Interviewer: Which surface does the binder cover on this bacterial PadR family transcriptional regulator?

The target is: MGDAPLSTPVFQILLSLADADLHGYAIIQDVAARTDGDVRLTASTLYAAVKRLLDADWIEELAPRERPPDDDARRRYYRLTPSGRRAVRTEARRLERLTAMARAKRVLPPLRPGDT

The starting binder, 93 residues long, is: SEEIIDDAFSEAMDALDKYDELIEKGASEEEALKVTIKMLKEFMKLAKEKGGIDVEIEFNDDEETKEELKKDFEKEMKAMDKLFEEMMEKLEQ

A model of the two together, with the target as the first chain:
């Protein structure tokens, strides 16, 4: 997992967890919504990615007492660890550099003043 | 239906965690696969009962070879993918 670019499933899962602690189905829904359906995780893809991310300590599972009080006690929730935050930030910076190169080569239009 | 999906995901993750736990404690892959397959089949039974998914559920007590157990595990994982695809489609309607 070190220096290689993140796979699309890994990047999208980590991004979904960047601003919320989510259970598995919520991750699938968030990725589909954010990508306008272009990325729809299958159950097996999500299981495999979550197991790998847990093993890598990029995400962690919330303890039962940390879960939202208004939710089903059986749901398993995940959150981003500091290591996971660094991993998704590193990938986001890599993508930002690639986008900047695309603009420099006129593949993408120039940013307008005030655009961010 | 949304509750069924969340319960199902949690049960599947519990089965995968149990597999790893059993391997770490010295169980054979065959023993861990049998436990995992059983947990996945019980999950599919729940999905059939609550979600109306047409699946055949059979708990096999036969002594299966390691290769048969791997095939059964792969079969349950494919069934899991189909279940989630169907439930996601229903929720989008």
């Amino acid at each position: 997992m070190g220096d290689a670019p993140l796979s699309t499933p890994v990047f999208q899962i980590l991004l979904s967890l960047a601003d919320a602690d989510l259970h598995g189905y919520a991750i699938i829904q968030d990725v589909a919504a954010r990508t306008d359906g272009d990325v729809r995780l299958t159950a097996s893809t999500l299981y495999a990615a979550v197991k790998r991310l847990l093993d890598a300590d990029w995400i962690e599972e919330l303890a039962p007492r940390e879960r939202p009080p208004d939710d089903d006690a059986r749901r398993r929730y995940y959150r981003l660890t500091p290591s996971g935050r660094r991993a998704v930030r590193t990938e986001a910076r890599r993508l930002e550099r690639l986008t900047a190169m695309a603009r420099a080569k006129r593949v993408l239009p120039p940013l307008r003043p005030g655009d961010t | 239906s949304e509750e069924i999906i969340d319960d199902a995901f949690s049960e599947a993750m519990d089965a995968l965690d149990k597999y790893d736990e059993l391997i770490e404690k010295g169980a054979s892959e065959e023993e861990a696969l049998k436990v995992t397959i059983k947990m996945l089949k019980e999950f599919m039974k729940l999905a059939k009962e609550k979600g109306g998914i047409d699946v055949e559920i059979e708990f096999n007590d036969d002594e299966e070879t390691k290769e048969e157990l791997k095939k059964d595990f792969e079969k349950e994982m494919k069934a899991m993918d189909k279940l989630f695809e169907e439930m996601m489609e229903k929720l989008e309607q």

Designer: Its first and third helices cover the target's helical patch around Tyr25, Ala43, Ser44 and Tyr47, bordered by Lys51 and a loop bearing Arg74, Arg75 and Arg76. All structures and binding outcomes here are computed, not measured. Each step is compared with the reference, the best design so far.

Interviewer: Say whether replacing the binder's Met80 with Ile and Phe84 with Ala raises binding.

Designer: It doesn't; predicted binding is flat, so the reference stays. Ile80 loses methionine's faint contact with the target's Ala43 and Tyr47. Phe84 rests against both, whereas Ala84 only grazes Ala43, suggesting the ring is dispensable.

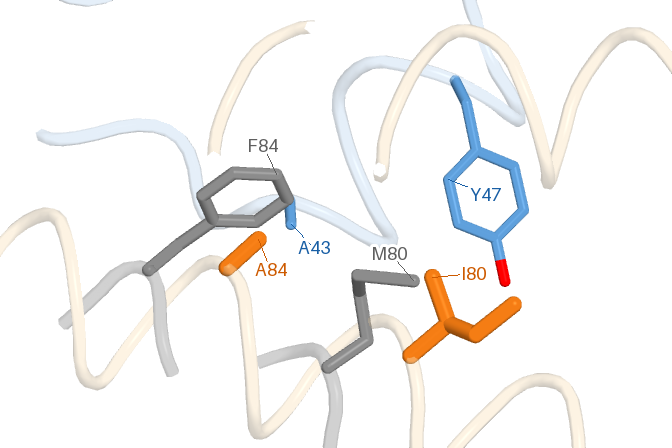
Met80 to Ile and Phe84 to Ala near Ala43 and Tyr47, with old side chains gray, new ones orange and target residues blue. Dashes in these pictures mark polar contacts in a single prediction; the description keeps to bonds found in a majority of the models.

Interviewer: Do Asp6 to Leu and Met80 to Asp make the binder stickier?

Designer: No, far less sticky in the prediction, with no reliable pose. Asp6 lies against the target's Tyr25 and forms a salt bridge with Arg75, which leucine cannot do. Asp80 may also put a charge somewhere unwelcome.

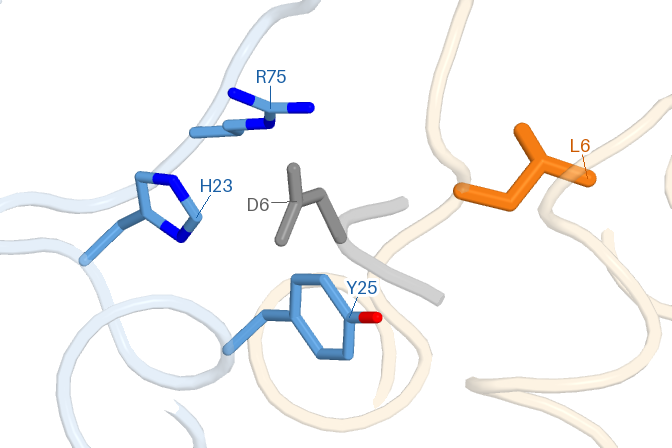
Asp6 to Leu beside the target's His23, Tyr25 and Arg75.

Interviewer: Is binding worse or better with Ala12 to Ser, Glu85 to Arg and Leu91 to Glu?

Designer: Worse, the model predicts, and the pose is uncertain. In the reference, Ala12 meets the target's Tyr47, Leu91 meets Tyr25, and Glu85 brushes Thr42. Polar replacements may suit those aromatic rings poorly.

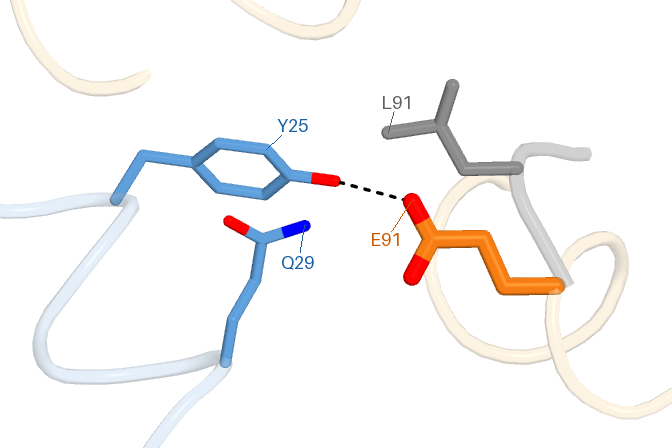
Leu91 to Glu near the target's Tyr25 and Gln29.

Interviewer: Do Asp6 to Ala and Gly51 to Ala raise binding?

Designer: They do, by a large predicted margin, and this becomes the reference. Ala6 gives up the salt bridge but still sits against the target's Tyr25 and Arg75. The binder's Phe9 gains contact with Tyr25 as Leu91 loses it, and Glu2 hydrogen-bonds to the target's Gln29. Binder position 51, in the second helix, stays off the interface. Alanine favors helices more than aspartate or glycine does, so either replacement could steady the fold.

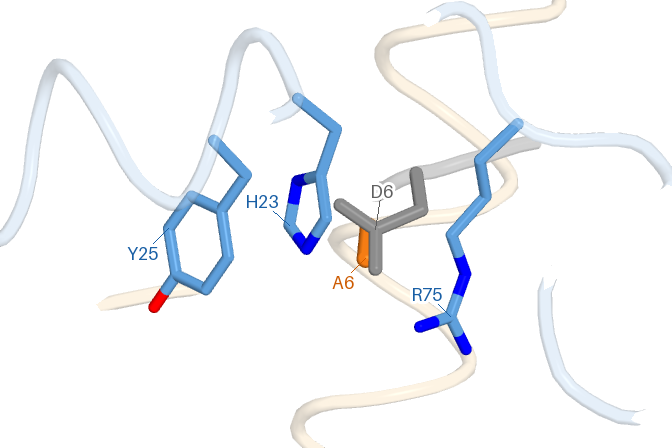
Asp6 to Ala beside the target's His23, Tyr25 and Arg75.

Interviewer: Is it stickier with Phe9 to Lys and Asp81 to Glu?

Designer: No, it is predicted to be much less sticky, with no dependable placement. Phe9 nestles among the target's Tyr25, Ile28, Ala43 and Leu46, a greasy site where burying lysine's charge is probably costly. Glu81 also lengthens a side chain that hydrogen-bonds to Ala43 and Ser44.

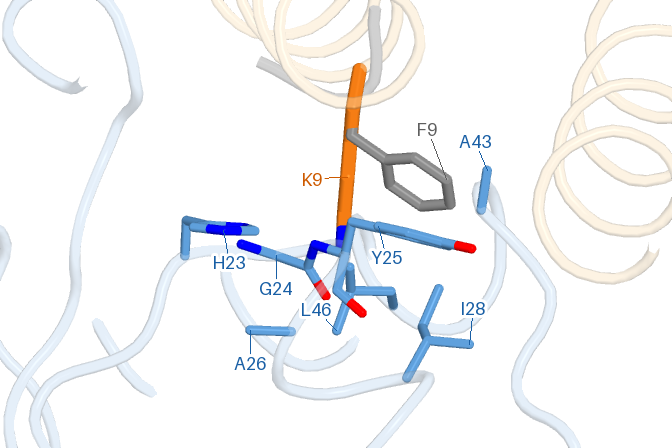
Phe9 to Lys, laid onto the earlier pose, among the target's Tyr25, Ile28, Ala43 and Leu46.

Interviewer: Which way does binding go with Ala6 to Gly and Leu16 to Arg?

Designer: Sharply down in the prediction, leaving no trustworthy pose. Glycine removes the methyl against the target's Tyr25 and Arg75 and tends to loosen helices. Arginine puts a charge where Leu16 leans on the target's Tyr47. Either could be responsible.

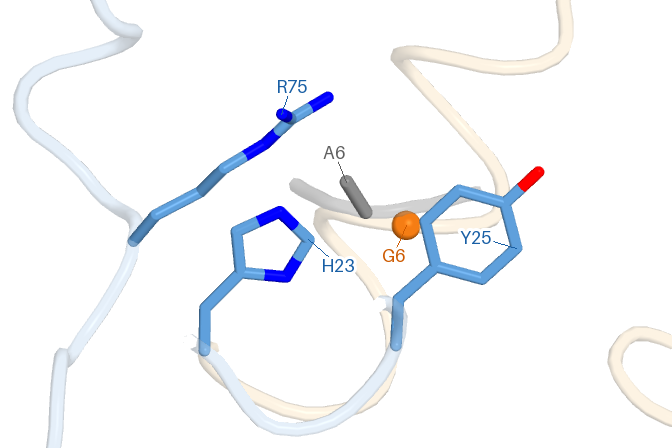
Ala6 to Gly beside the target's His23, Tyr25 and Arg75.

Interviewer: Say whether Ala6 to Gln, Asp7 to Asn and Met80 to Phe raise binding.

Designer: They don't; they lower predicted binding greatly. Gln6 adds a hydrogen bond to the target's Arg75, but Asn7 reduces a salt bridge with that arginine to a hydrogen bond. Phe80 keeps methionine's contact with Ala43 but loses Ser44. The binder's Phe9 also shifts from Tyr25 and Ile28 toward Tyr47, suggesting a disturbed fit.

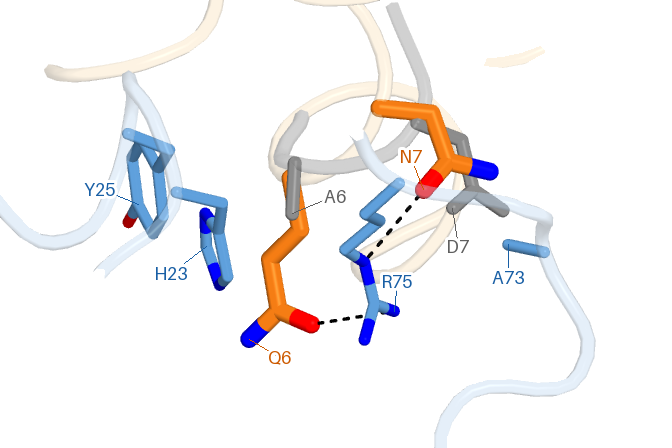
Ala6 to Gln and Asp7 to Asn near the target's Tyr25 and Arg75.

Interviewer: Do Ala15 to Ile and Glu76 to Ser make it stickier?

Designer: Yes, stickier by prediction, and both enter the reference. Neither binder position holds a lasting target contact, before or after. Asp7 gains a salt bridge with the target's Arg74, but the contacts don't reveal how these replacements help.

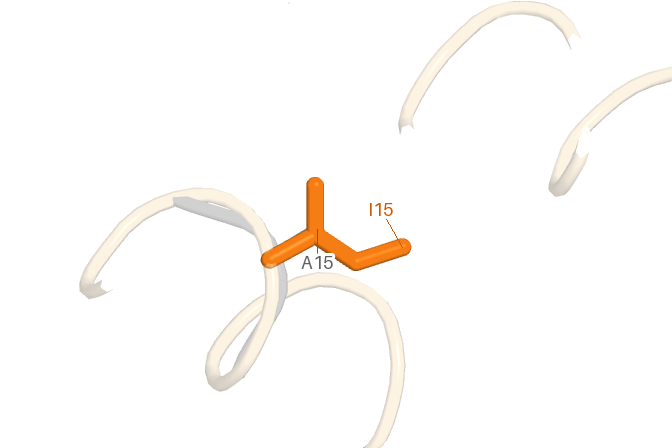
Ala15 to Ile, with no target residue close enough to draw.

Interviewer: Worse or better with Ile5 to Tyr and Leu16 to Tyr?

Designer: Much worse, the model says. The new rings keep the old partners, Tyr5 against the target's Tyr25 and Tyr16 against Tyr47. But the backbone hydrogen bonds from binder positions 16 and 17 to Tyr47 disappear, and Met80 leaves Ala43 and Ser44. The added bulk may prevent close seating.

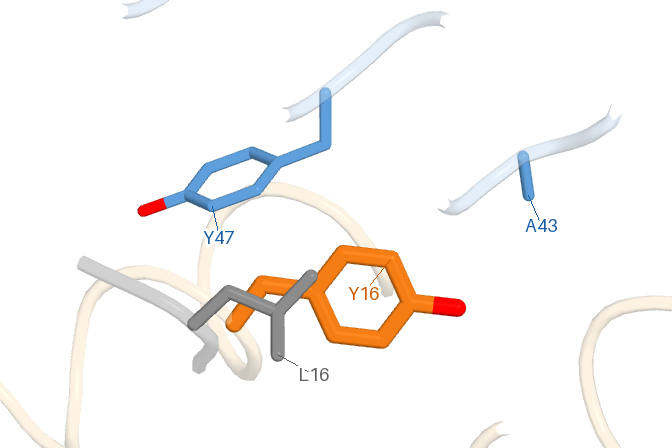
Leu16 to Tyr near the target's Ala43 and Tyr47.

Interviewer: Does binding rise with Asp17 to Ala, Asp81 to Glu and Phe84 to Leu?

Designer: It doesn't; computed binding is level, and the reference stands. Ala17 still touches the target's Tyr47 but loses the hydrogen bonds to it and the salt bridge with Arg76, while the binder's Asp20 picks up a bond to Tyr47. Leu84 only skims Ala43. Glu81 preserves the hydrogen bonds to Ala43 and Ser44, which points to Lys9 as the likelier problem when it accompanied Glu81.

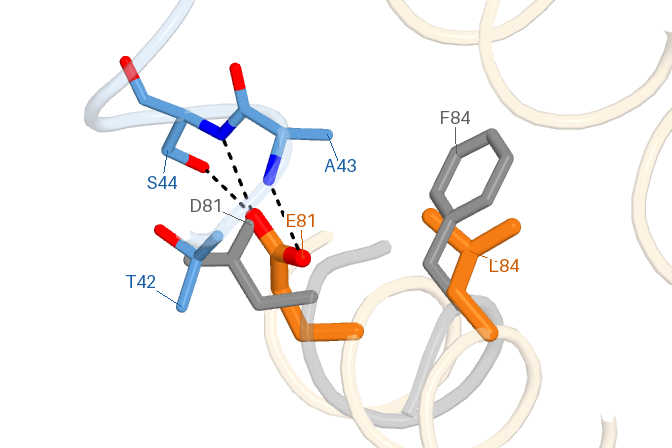
Asp81 to Glu and Phe84 to Leu beside the target's Thr42, Ala43 and Ser44.

Interviewer: Is it stickier with Glu2 to Arg, Ile5 to Leu and Asp7 to Gly?

Designer: No, less sticky, as modelled. Leu5 keeps contact with the target's Tyr25, but Arg2 loses the hydrogen bond to Gln29, and Gly7 forfeits the salt bridges with Arg74 and Arg75. Removing acids near this positive loop plausibly weakens the attraction.

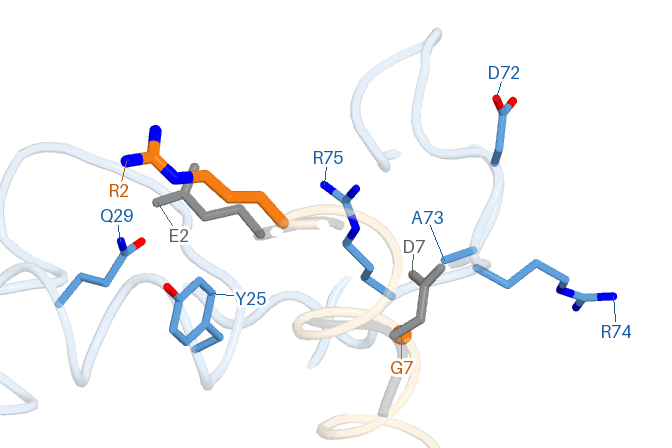
Asp7 to Gly and Glu2 to Arg near the target's Gln29, Arg74 and Arg75.

Interviewer: What happens with Glu2 to Lys and Met80 to Tyr?

Designer: Predicted binding gets far worse. Lys2 trades the hydrogen bond to the target's Gln29 for contact with Tyr25, which the binder's Phe9 loses. Tyr80 touches Ala43 but not Ser44, just as Phe80 does. A ring may fit badly there, though the charge reversal could matter too.

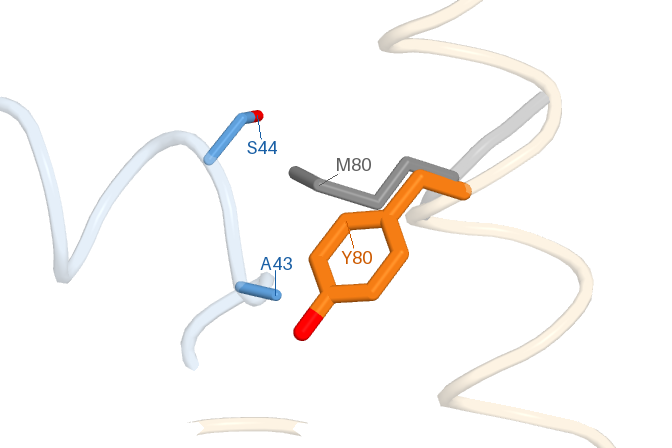
Met80 to Tyr beside the target's Ala43 and Ser44.

Interviewer: Say whether Ala6 to Glu, Glu58 to Asp and Met88 to Gln raise binding.

Designer: They don't; the prediction hardly moves, so none is kept. Glu6 retains alanine's contacts, reaches the target's His23 and forms a salt bridge with Arg75. Gln88 swaps packing against Tyr25 for a hydrogen bond to it, and Asp58 sits in a binder loop off the interface. Extra polar contacts need not pay, perhaps because those groups must shed water first.

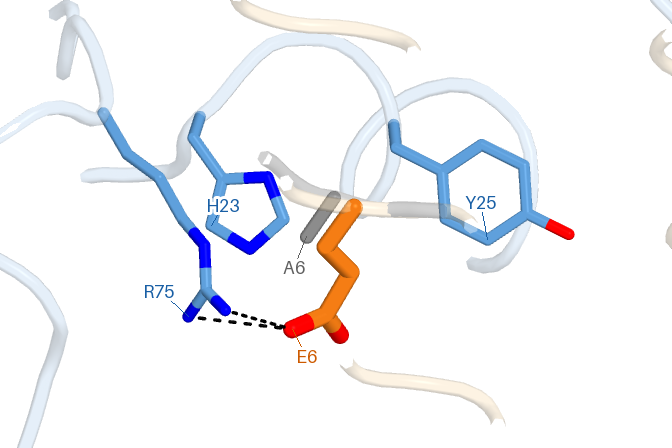
Ala6 to Glu beside the target's His23, Tyr25 and Arg75.

Interviewer: Do Asp20 to Glu and Asp81 to Arg make it stickier?

Designer: No, predicted stickiness falls steeply. Glu20 keeps the salt bridge with the target's Lys51, so suspicion falls on Arg81, which loses the hydrogen bonds to Ser44 and to the backbone of Ala43 and Ser44. Backbone amides at the start of a helix welcome a carboxylate, and arginine cannot stand in for one.

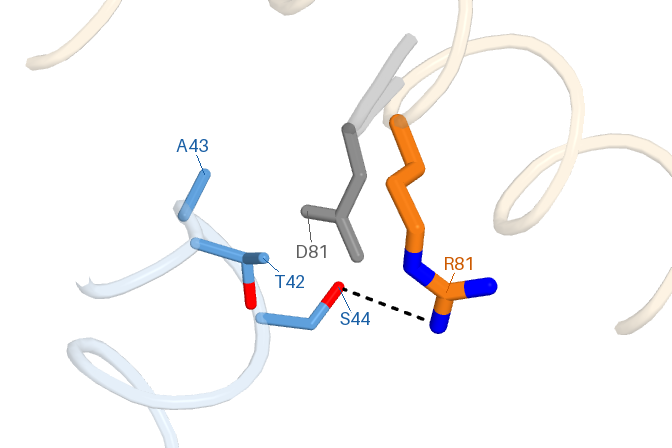
Asp81 to Arg beside the target's Thr42, Ala43 and Ser44.

Interviewer: Is binding worse or better with Met80 to Asn and Glu92 to Asp?

Designer: Worse, going by the prediction. Asn80 leaves the target's Ala43 and Ser44 and hydrogen-bonds to Tyr47, while the binder's Asp17 loses its own bonds to that tyrosine, perhaps a poor exchange. The shorter Asp92 drops a marginal contact with the target's Arg40.

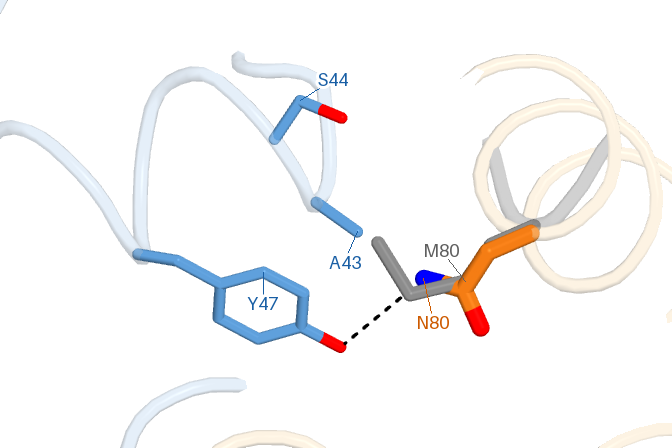
Met80 to Asn near the target's Ala43, Ser44 and Tyr47.

Interviewer: Do Phe9 to Tyr, Met80 to Gly and Met88 to Tyr raise binding?

Designer: They don't; computed binding drops heavily. Tyr9 stays in the hydrophobic site and adds a hydrogen bond to the target's Ala43 backbone, and Tyr88 still meets Tyr25. Gly80 loses its target contacts and may weaken the third helix, though a cost from either tyrosine can't be excluded.

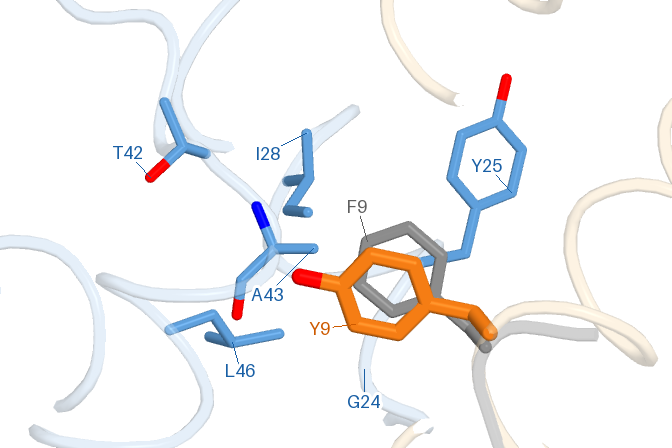
Phe9 to Tyr among the target's Gly24, Tyr25, Ile28, Ala43 and Leu46.

Interviewer: Is it stickier with Leu16 to Lys and Asp17 to Leu?

Designer: No, far less sticky in the model. Lys16 still touches the target's Tyr47, but both positions lose their hydrogen bonds to it, and Leu17 merely rests against Arg76 with no salt bridge. Since Ala17 is tolerated in another combination, I suspect Lys16 or the greater bulk of Leu17 more than the missing acid.

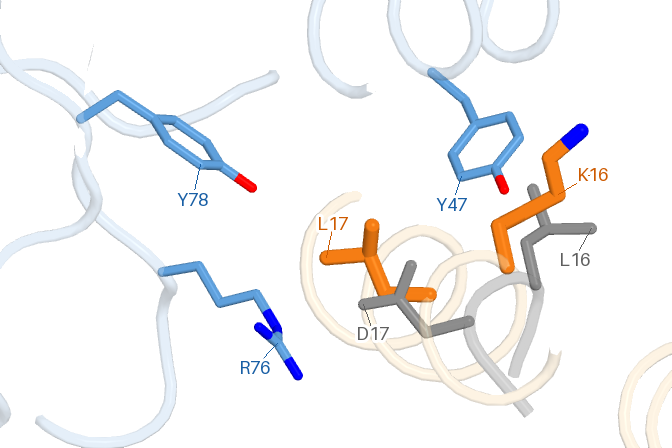
Asp17 to Leu and Leu16 to Lys near the target's Tyr47, Arg76 and Tyr78.

Interviewer: Which way does it go with Phe9 to Ser and Met80 to Arg?

Designer: Strongly downward, by prediction, and the binder finds no convincing pose. Serine is probably too small and polar to fill the site by the target's Ile28 and Leu46, while arginine brings a long, charged chain to methionine's place against Ala43 and Ser44.

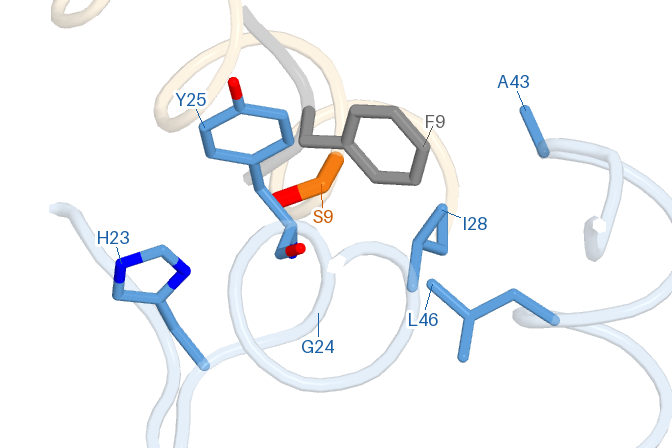
Phe9 to Ser among the target's Tyr25, Ile28, Ala43 and Leu46.

Interviewer: Say whether Ser10 to Ala, Thr36 to Val and Met88 to Gln raise binding.

Designer: They do, in the prediction, and all are kept. Ala10 stays against the target's Arg75 but loses serine's hydrogen bond to the Arg76 backbone, and Asp7 loses its bridge to Arg74. Gln88 hydrogen-bonds to Tyr25, as it does in the earlier neutral combination, and Val36 is away from the interface. The contacts don't explain the gain; a steadier helix or binder core might.

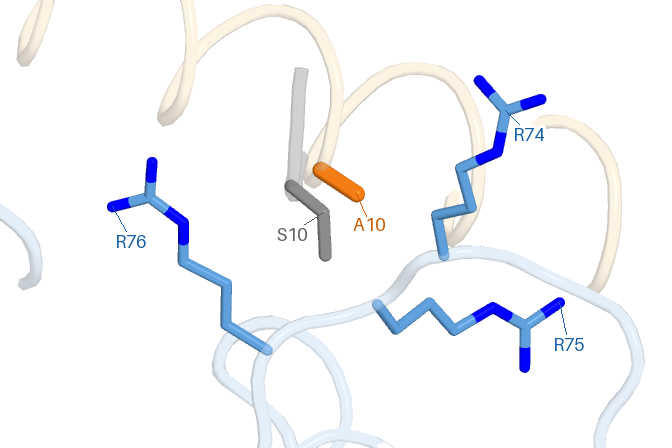
Ser10 to Ala beside the target's Arg74, Arg75 and Arg76.

Interviewer: Which design is best overall?

Designer: That one, with a confidently modelled interface and far better predicted binding than the start. It carries Ala6, Ala10, Ile15, Val36, Ala51, Ser76 and Gln88.

Its sequence is: SEEIIADAFAEAMDILDKYDELIEKGASEEEALKVVIKMLKEFMKLAKEKAGIDVEIEFNDDEETKEELKKDFEKSMKAMDKLFEEMQEKLEQ

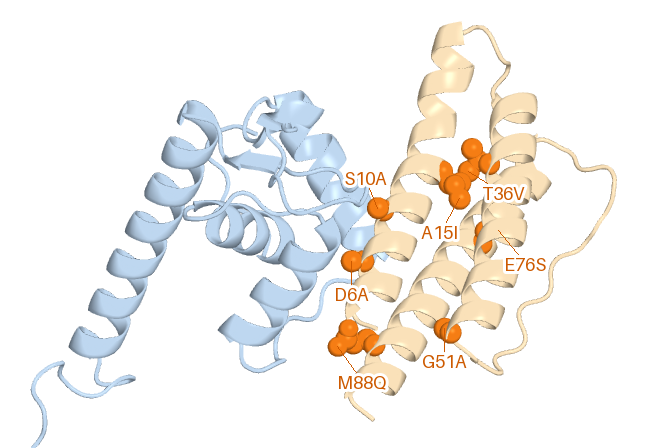
The final complex, with the target pale blue, the binder pale orange and side chains that differ from the start as orange spheres.

Interviewer: What does this target want from a binder?

Designer: Replacements always come in groups here, so single-position preferences are inferences. The predictions favor a hydrophobic center: the binder's Phe9 against the target's Tyr25, Ile28 and Leu46, Ile5 on Tyr25, and Met13 and Leu16 on Tyr47. They favor an acid at binder position 81, Asp or Glu, bonding to Ala43 and Ser44, with a nonpolar, nonaromatic residue such as Met at 80.

Around the rim, the favored design pairs its Asp7 with the target's Arg75, Asp14 and Asp17 with Arg76, and Asp20 with Lys51, while its Glu2 bonds to Gln29 and Gln88 to Tyr25. Alanine suits binder positions 6 and 10, though 6 also tolerates Glu, and 84 seems not to need a ring. Positions off the interface deserve attention too.

The predictions argue against positive charges at binder positions 2, 9, 16, 80 and 81, rings at 16 or 80, a small polar residue at 9, and glycine in the contacting helices.